Client: The target is the phage head-tail adapter protein: MAGINRTKISEKLYKQLDKKGLLKEIKILRIGKNAYKEKLNDLYVCTVKGFYYRKETRINISATESATLNSNYSERVLIIYDEESKKIKQDDYFTLAETKYKIIDTGNAENIIYDMQLDRS

The starting antibody Fv, numbered sequentially along each chain, is: VH: QVQLLQGGAGLLKPSETLSLTCAVYGGSVSDDDWSWIRQPPGKGLEWIGEIEDSGTTNYNPSLESRISISVDTSKNQVFLRVRFVTAADTAVYFCSGEDDEILPGSGPGIWGQGTMVTVSS VL: DIVMTQSPLSLPVTPGEPASISCRSSQSVQLFSELSALVWYLQKPGQAPHLLIYLESFRASGVPGRFSGSGSGTDFTLKISRVEVEDVGVYYCMQYLQLPPTFGQGTKLEIK

The two are predicted to dock like this:
Amino acid sequence: MAGINRTKISEKLYKQLDKKGLLKEIKILRIGKNAYKEKLNDLYVCTVKGFYYRKETRINISATESATLNSNYSERVLIIYDEESKKIKQDDYFTLAETKYKIIDTGNAENIIYDMQLDRS
Amino acid sequence: QVQLLQGGAGLLKPSETLSLTCAVYGGSVSDDDWSWIRQPPGKGLEWIGEIEDSGTTNYNPSLESRISISVDTSKNQVFLRVRFVTAADTAVYFCSGEDDEILPGSGPGIWGQGTMVTVSS
Amino acid sequence: DIVMTQSPLSLPVTPGEPASISCRSSQSVQLFSELSALVWYLQKPGQAPHLLIYLESFRASGVPGRFSGSGSGTDFTLKISRVEVEDVGVYYCMQYLQLPPTFGQGTKLEIK
Repeated sequence: MAGINRTKISEKLYKQLDKKGLLKEIKILRIGKNAYKEKLNDLYVCTVKGFYYRKETRINISATESATLNSNYSERVLIIYDEESKKIKQDDYFTLAETKYKIIDTGNAENIIYDMQLDRS
Repeated sequence: QVQLLQGGAGLLKPSETLSLTCAVYGGSVSDDDWSWIRQPPGKGLEWIGEIEDSGTTNYNPSLESRISISVDTSKNQVFLRVRFVTAADTAVYFCSGEDDEILPGSGPGIWGQGTMVTVSS
Repeated sequence: DIVMTQSPLSLPVTPGEPASISCRSSQSVQLFSELSALVWYLQKPGQAPHLLIYLESFRASGVPGRFSGSGSGTDFTLKISRVEVEDVGVYYCMQYLQLPPTFGQGTKLEIK
């Protein structure tokens, strides 16, 4: 499916994002719970560099969906796949520019890059 | 604000070598990838090749044996040479670079004005 | 080579009306989960092409909001919500996922 250029394009993209100062430091946290599912202090997972972006999505209108503005845009972050970032799991969260984001899906692209789907919490 | 200024006018005879220049203003030739694209009169666009910031070249396989792309960092210029031209090489030739005001990895972004090259019969 | 096929090749429109241009690739040009190595250009009469949309759906700097791009791995659409006279020219899609990058045949948008 993907050609050999995909890896090269991905690496070039990340190099240039870093060169232009567009990668932001992101501290990934996880909600801690004990065996009784009691909420504990947040657990530190890792610190990574990522690129936040938004992508316009198709509008789906139904009586059961109340978040129509959020369904118009997919909020996402690109994070390079490496030994630190592979620790990240669904439901981990971080704060960027004073907004808290929860990771809905890591979006692993062939162990090259994560294109993660985010939700505001 | 990178701008590209192409030099030369091209009236060539068959078997001659086409040589074109592309002067880069408002940026460094060393910082980005540079591409050449051509358009035969009244027809569509054909990608010729590129030179990466590393100096690596990638050429369209259909033309690979006849073309070379190079840079001169002291003059801040990109060059295209096409050997053994025929009437089929008659086209407007464009140089192109990455647009600094958008996300990297977007392909050819800014374009020179074009140079008309005519190969007589 | 990845073949890019545009339709329609000629698109006469009345100003103020919407327009839609299709681009299909012979194989996937998907780069990431939600991004594709797919670009749209406009070539106005007598000019070089200029960038409209990159990575499938991002508008280039200075491109009016009436332009939007969308798609899925092999099927891409450029939409103009309300065509203006200044939008005339030839529209090209291009993939750059695989060597060589390839263009569609072009769609000529004209005012009727």

Consultant: All structures and outcomes here come from a structural model, so they are plausible predictions that no measurement has confirmed.

Client: The first round is VL L35I/L99S. VL L35 rests against target Y53, while VL L99 has no steady partner. What happens?

Consultant: The pair is predicted to be neutral, so the starting design remains the template for further edits. VL I35 still meets target Y53, and VL S99 only grazes the target's N-terminus. The two aliphatic side chains probably serve equally well against that ring.

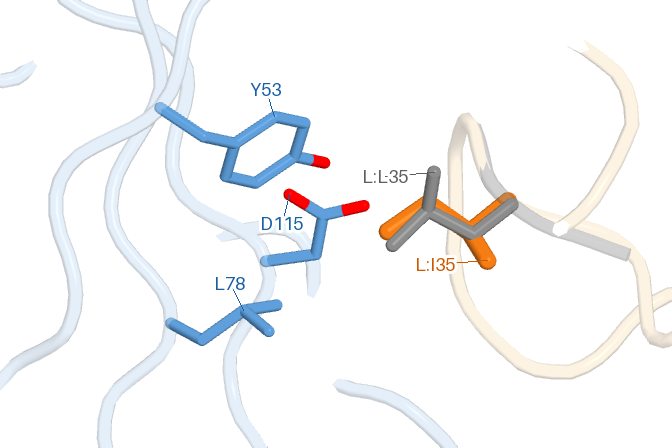
VL L35I is shown near target Y53, L78 and D115, with the old side chain gray, the new one orange and target residues blue. Each close-up shows one of several predicted models, with close polar atoms joined by dashes; a bond that most other predictions lack is treated as absent in the text.

Client: What about VL F32N/L35V? Besides the VL L35 contact with target Y53, this involves VL F32, which lies against target S10, L13, L78, I113 and D115.

Consultant: This is computed to be unfavorable, and the template stays. No reliable pose emerges. A small polar asparagine may be a poor substitute for a ring on that partly hydrophobic patch, though the shorter valine could contribute.

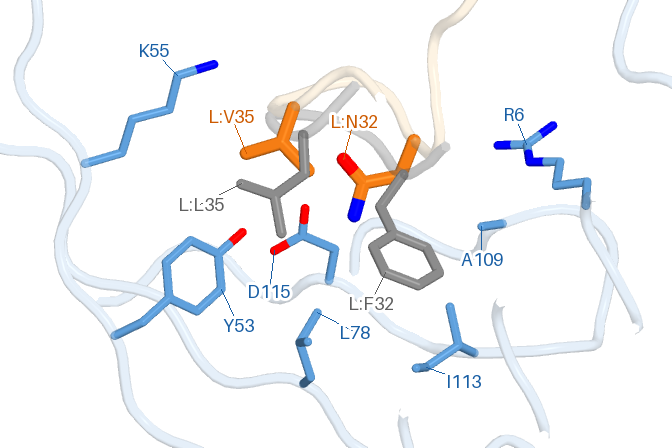
VL F32N/L35V is laid onto the earlier pose, near target Y53, L78, I113 and D115.

Client: And VL E34A/S57F? VL E34 forms a salt bridge with target K55, backbone hydrogen bonds with K55 and D115, and a contact with R76. VL S57 just brushes target K55.

Consultant: The pair is predicted to be beneficial and enters the template. VL A34 keeps everything but the salt bridge, VL F57 lies against target K55 and E56, and VL Q30 gains a backbone hydrogen bond to target R6. Added aromatic packing may outweigh the lost charge pair, but neither edit is tested alone.

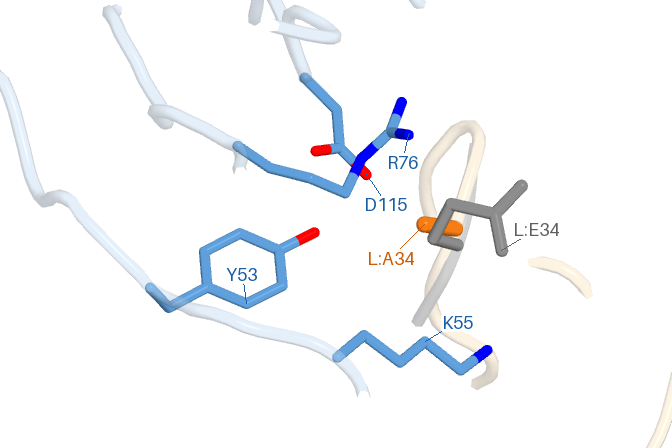
VL E34A is shown with target Y53, K55, R76 and D115.

Client: Next is VH I102V with VL A34E/Y96E/Q98F. VL A34 holds those backbone bonds, VL Y96 covers target I9, and the other two lack stable contacts.

Consultant: The prediction is deleterious, so these are dropped. VL E34 regains its salt bridge, VH V102 makes a backbone bond to target K20, and VL F98 skims the target's N-terminus. However, VL E96 hardly reaches target I9, and replacing a ring with a charge beside that hydrophobic residue is a plausible cost.

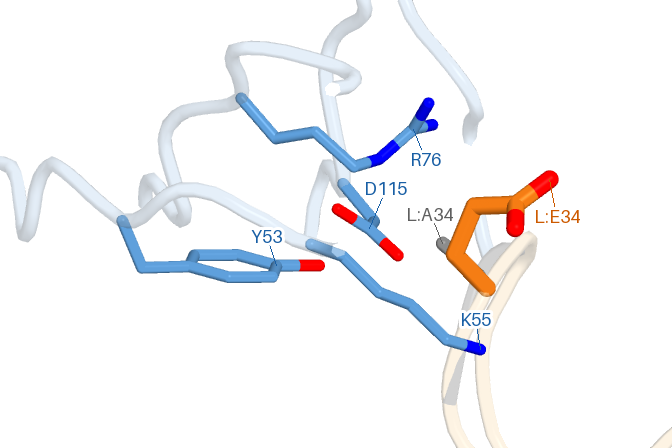
VL A34E appears beside target Y53, K55, R76 and D115.

Client: How does VH E101Q with VL F32V/A34Q/L99H fare? VL F32 touches target S10, L13, I113 and D115, and VL A34 bonds to target K55 and D115. VL L99 grazes target N5, and VH E101 has no steady contact.

Consultant: It is computed to be unfavorable. VL Q34 preserves the backbone bonds, VL H99 meets target G3 and I4, and VH Q101 brushes target K20. VL V32 retains only target D115, suggesting that valine is too small to span the patch.

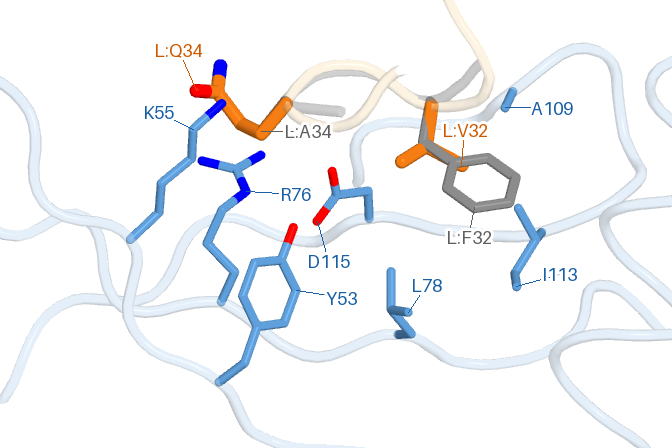
VL F32V/A34Q is shown with target K55, R76, I113 and D115.

Client: What of VH I102E/P104L/G105P with VL Q98T? Of these, only VH P104 has steady contacts, with target L13 and Q16.

Consultant: Together they are predicted to be beneficial, and all four join the template. VH L104 reaches target L13, L17 and F51, while VH P105 lies along target K12, L13 and Q16. VH E102 and L103 gain backbone bonds to target Q16. VL T98 only grazes target N5, and VL F32 loses target L13. Fuller coverage of the hydrophobic surface where helix meets strand is the likely gain.

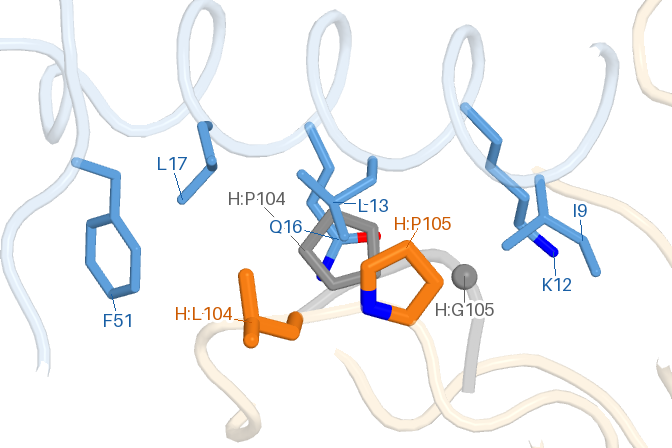
VH P104L/G105P is shown against target K12, L13, Q16, L17 and F51.

Client: Then comes VL S33N/L35P/E56L/Y96F. In that order, the old residues bond to target D115 through the backbone, touch Y53 and L78, pair with K55, and cover I9.

Consultant: This set is computed to be strongly unfavorable. The binder adopts a different pose, with VL N33 at target R6, VL P35 at target I9 and I112, and VL F96 at target I4. VL L56 has no steady partner. Proline may distort CDR-L1 while the lost salt bridge removes an anchor.

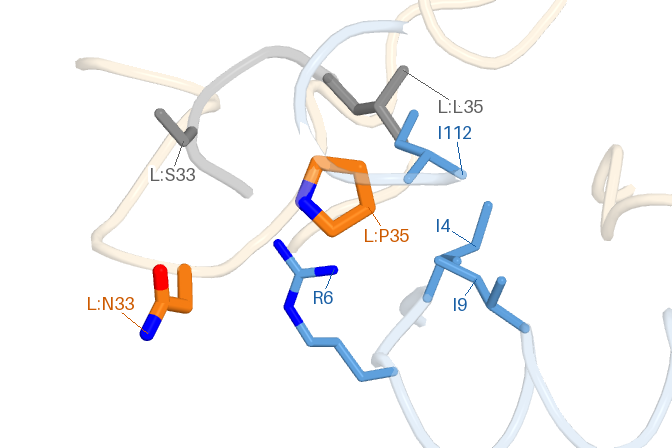
VL S33N/L35P is shown near target I4, R6, I9 and I112, with the old binder laid onto the new pose.

Client: And VH L103P with VL S33K? VH L103 touches target L22 and has a backbone bond to Q16. VL S33 sits against target D115, also with a backbone bond.

Consultant: The computed effect is favorable, and the template takes both. VL K33 keeps the target D115 contacts, touches G107 and adds a salt bridge to D105. VH P103 moves onto target F51, and VH E102 gains a backbone bond to target K20. Lysine's reach and charge seem to suit this acidic spot, and proline may steady CDR-H3.

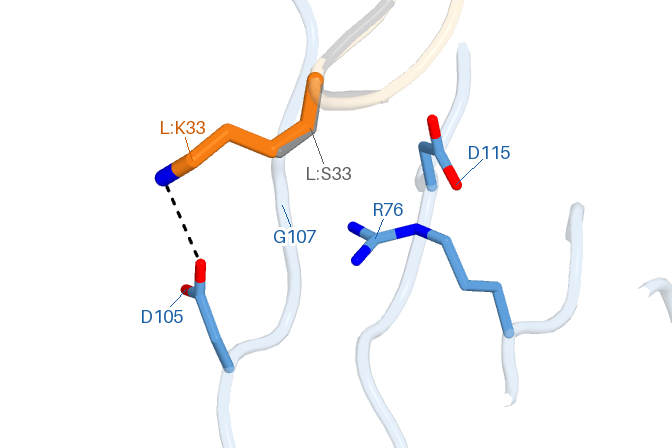
VL S33K is shown with target R76, D105, G107 and D115.

Client: What does VH D100N with VL F57L do? VH D100 has a backbone bond to target K20, and VL F57 now covers target Y53 and K55.

Consultant: It is predicted to be deleterious. VH N100 keeps the bond, but VL L57 holds only target K55. Lost ring packing may be responsible, as may removing a negative charge near target K20.

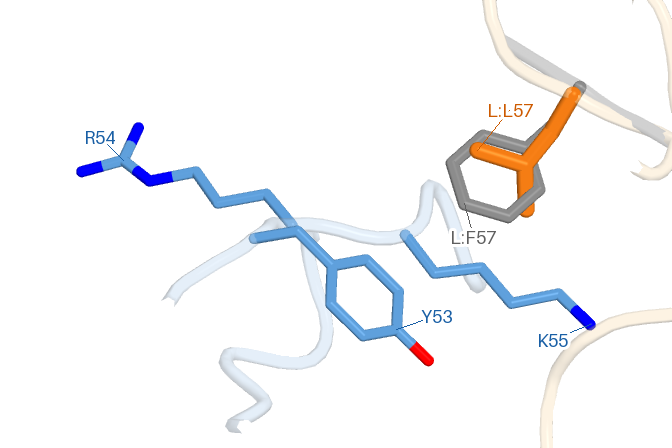
VL F57L appears beside target Y53, R54 and K55.

Client: Consider VH D53W/L104P with VL L31N/Y96F. VH D53 pairs with target K15, and VH L104 covers target L13, L17 and F51. VL L31 engages target R6 and I9, the latter shared with VL Y96.

Consultant: The prediction is strongly deleterious. Without a dependable pose, contacts cannot explain it, though removing two leucines from hydrophobic sites is a reasonable suspect.

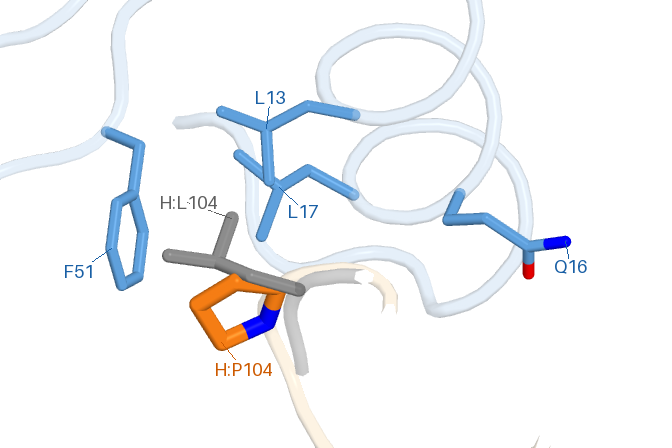
VH L104P is shown with target L13, Q16, L17 and F51.

Client: How about VH P103Q/L104I with VL Q30W/E56H? Both VH residues touch target F51, with the leucine also on L13 and L17. VL Q30 bonds to target R6, and VL E56 pairs with target K55.

Consultant: These are computed to be highly unfavorable. The pose shifts: VH I104 keeps only target F51, VH Q103 moves to target L22, and VH E98 loses its salt bridge to target K12. VL H56 offers target K55 just a hydrogen bond. VL W30 adds packing on target R6, A109 and E110, apparently too little to offset the lost helix contacts and charge pairs.

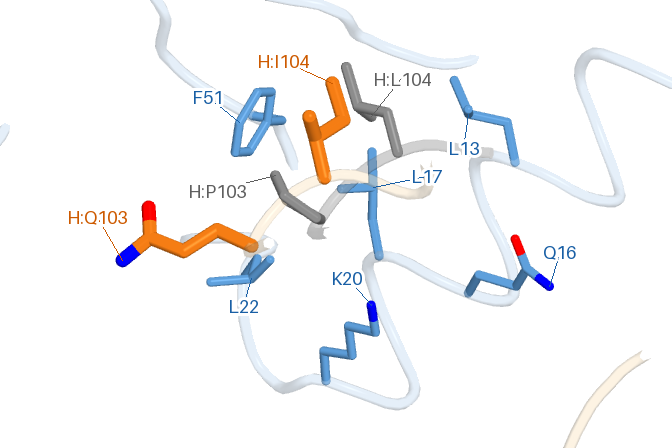
VH P103Q/L104I is shown near target L13, L17, L22 and F51.

Client: And VH P105N with VL F57P? VH P105 rests on target K12 and L13, and VL F57 on target Y53 and K55.

Consultant: A deleterious effect is predicted. VH N105 has no stable contact, VL P57 misses target Y53, and VH E102 loses both backbone bonds. Gains nearby, including a backbone bond from VH S106 to target K12, seem not to replace that packing.

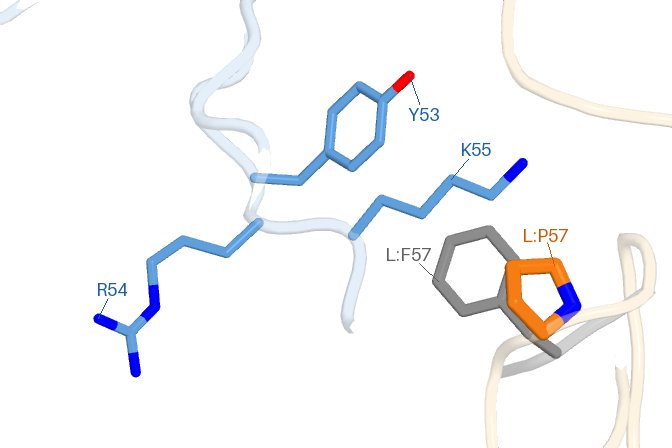
VL F57P is shown with target Y53, R54 and K55.

Client: What follows from VH D33Y/D53I with VL F32P/T98M? The aspartates pair with target K12 and K15. VL F32 covers target S10, A109, I113 and D115, and VL T98 grazes target N5.

Consultant: The result is computed to be strongly unfavorable. Both salt bridges vanish, although VH Y33 leans on target K12. VL P32 keeps only target D115, and VL M98 skims target G3. VL L31 also loses its bond to target R6, and VL Y96 its contact with target I9. Lost charge pairing and a disturbed CDR-L1 probably both matter.

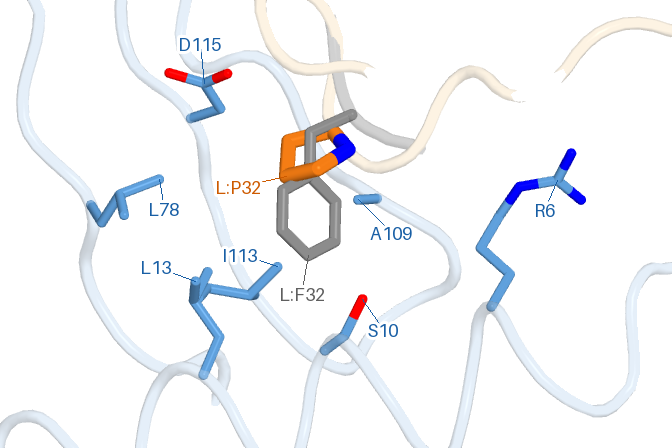
VL F32P appears among target R6, S10, A109, I113 and D115.

Client: Now take VH D53A/P103A with VL A34S/L35I. The VH residues meet target K15 and F51, respectively. VL A34 engages target K55, R76 and D115, and VL L35 touches target Y53 and L78.

Consultant: This is predicted to be neutral, leaving the template unchanged. The salt bridge to target K15 goes, and VH A103 trades target F51 for a backbone bond to Q16. VL S34 adds hydrogen bonds to target Y53 and R76, while VL I35 keeps both partners. Either gains balance losses, or the lost contacts matter little.

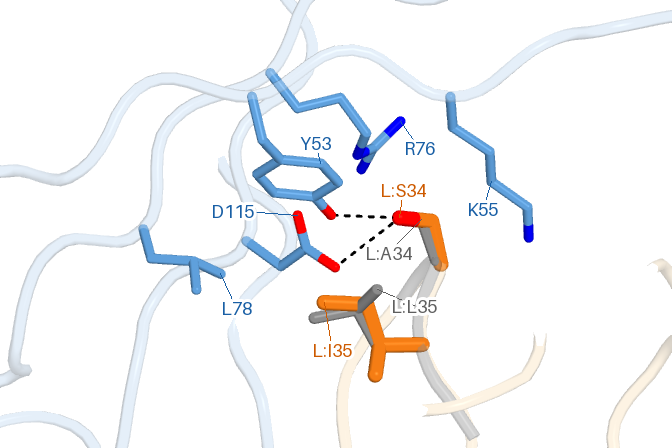
VL A34S/L35I is shown with target Y53, K55, R76, L78 and D115.

Client: What about VH P103I with VL L31M? The proline touches target F51, and the leucine lies on target R6 and I9.

Consultant: The pair is computed to be unfavorable. VH I103 reaches target L22 as well as F51, but VL M31 stops packing against target R6, despite keeping the backbone bond. VH E102 loses its bond to target K20, and VL L35 loses target L78, so both loops may sit less well.

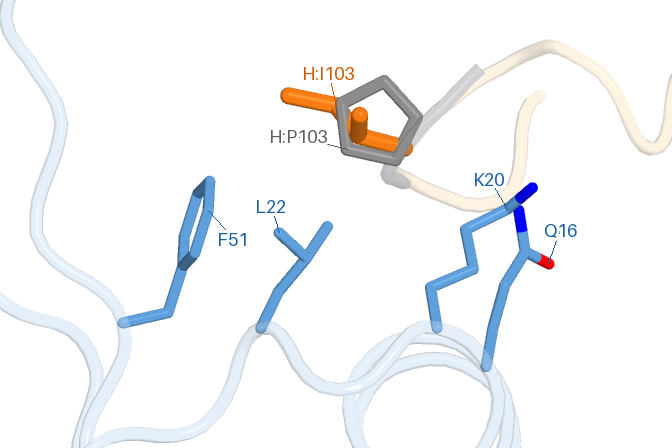
VH P103I is shown near target Q16, K20, L22 and F51.

Client: And VH D100F/L104D? The aspartate has its backbone bond to target K20, and the leucine covers target L13, L17 and F51.

Consultant: These edits are predicted to be deleterious. VH F100 rests on target Q16 instead, VH D104 finds no steady partner, and VH P105 comes off target K12 and L13. A carboxylate is probably too costly to bury in that hydrophobic patch.

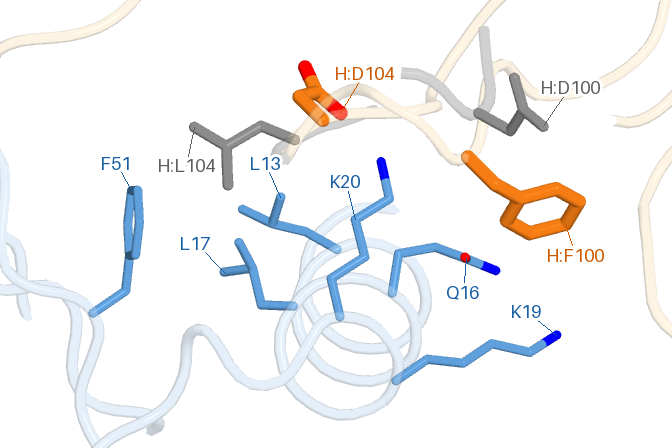
VH D100F/L104D appears with target L13, Q16, L17, K20 and F51.

Client: How does VH P103L with VL K33S/A34E/T98Q do? VH P103 touches target F51, VL K33 pairs with target D105, VL A34 bonds to target K55 and D115, and VL T98 brushes target N5.

Consultant: Restoring these starting residues is computed to be strongly unfavorable. VH L103 returns to target L22, and VL Q98 skims target G3 and I4. VL S33 bonds to the backbone of target G107 but lacks the D105 salt bridge. VL E34 regains its bridge to target K55, which apparently cannot compensate.

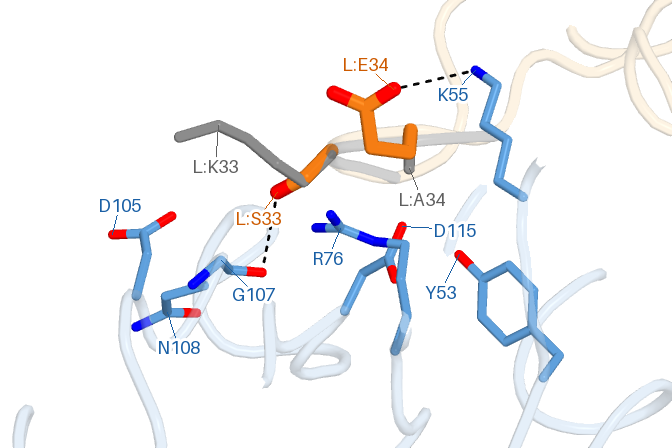
VL K33S/A34E is shown with target K55, R76, D105, G107 and D115.

Client: Which design is best overall?

Consultant: The template from round eight, carrying VH I102E/L103P/P104L/G105P and VL S33K/E34A/S57F/Q98T. It is predicted to be far more favorable than the start, with a confidently modelled interface: VH: QVQLLQGGAGLLKPSETLSLTCAVYGGSVSDDDWSWIRQPPGKGLEWIGEIEDSGTTNYNPSLESRISISVDTSKNQVFLRVRFVTAADTAVYFCSGEDDEEPLPSGPGIWGQGTMVTVSS VL: DIVMTQSPLSLPVTPGEPASISCRSSQSVQLFKALSALVWYLQKPGQAPHLLIYLEFFRASGVPGRFSGSGSGTDFTLKISRVEVEDVGVYYCMQYLTLPPTFGQGTKLEIK

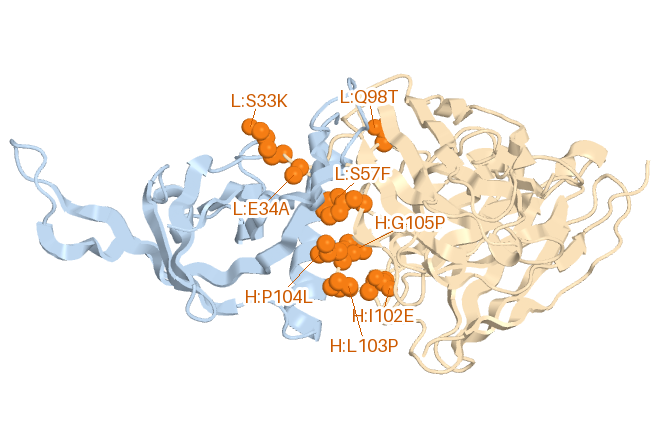
The whole final complex is shown with the target pale blue, the binder pale orange and side chains that differ from the start as orange spheres.

Client: So what does this target want from a binder?

Consultant: The predictions favor hydrophobic packing bordered by complementary charges, though grouped edits make each position's role an inference. That means leucine at VH 104 against target L13, L17 and F51, flanked by prolines. It also means aromatic rings at VL 32, 57 and 96 for target I113, Y53 and I9, respectively, with leucine at VL 31 and leucine or isoleucine at VL 35.

For charge, they favor lysine at VL 33 facing target D105, and acids at VH 33 and 98 for target K12 and at VL 56 for target K55. The acid at VH 53 looks more dispensable. VL 34 bonds through its backbone, so alanine or serine suffices.

They argue against shrinking those rings, putting charge on the hydrophobic patches, and introducing proline at VL 32, 35 or 57.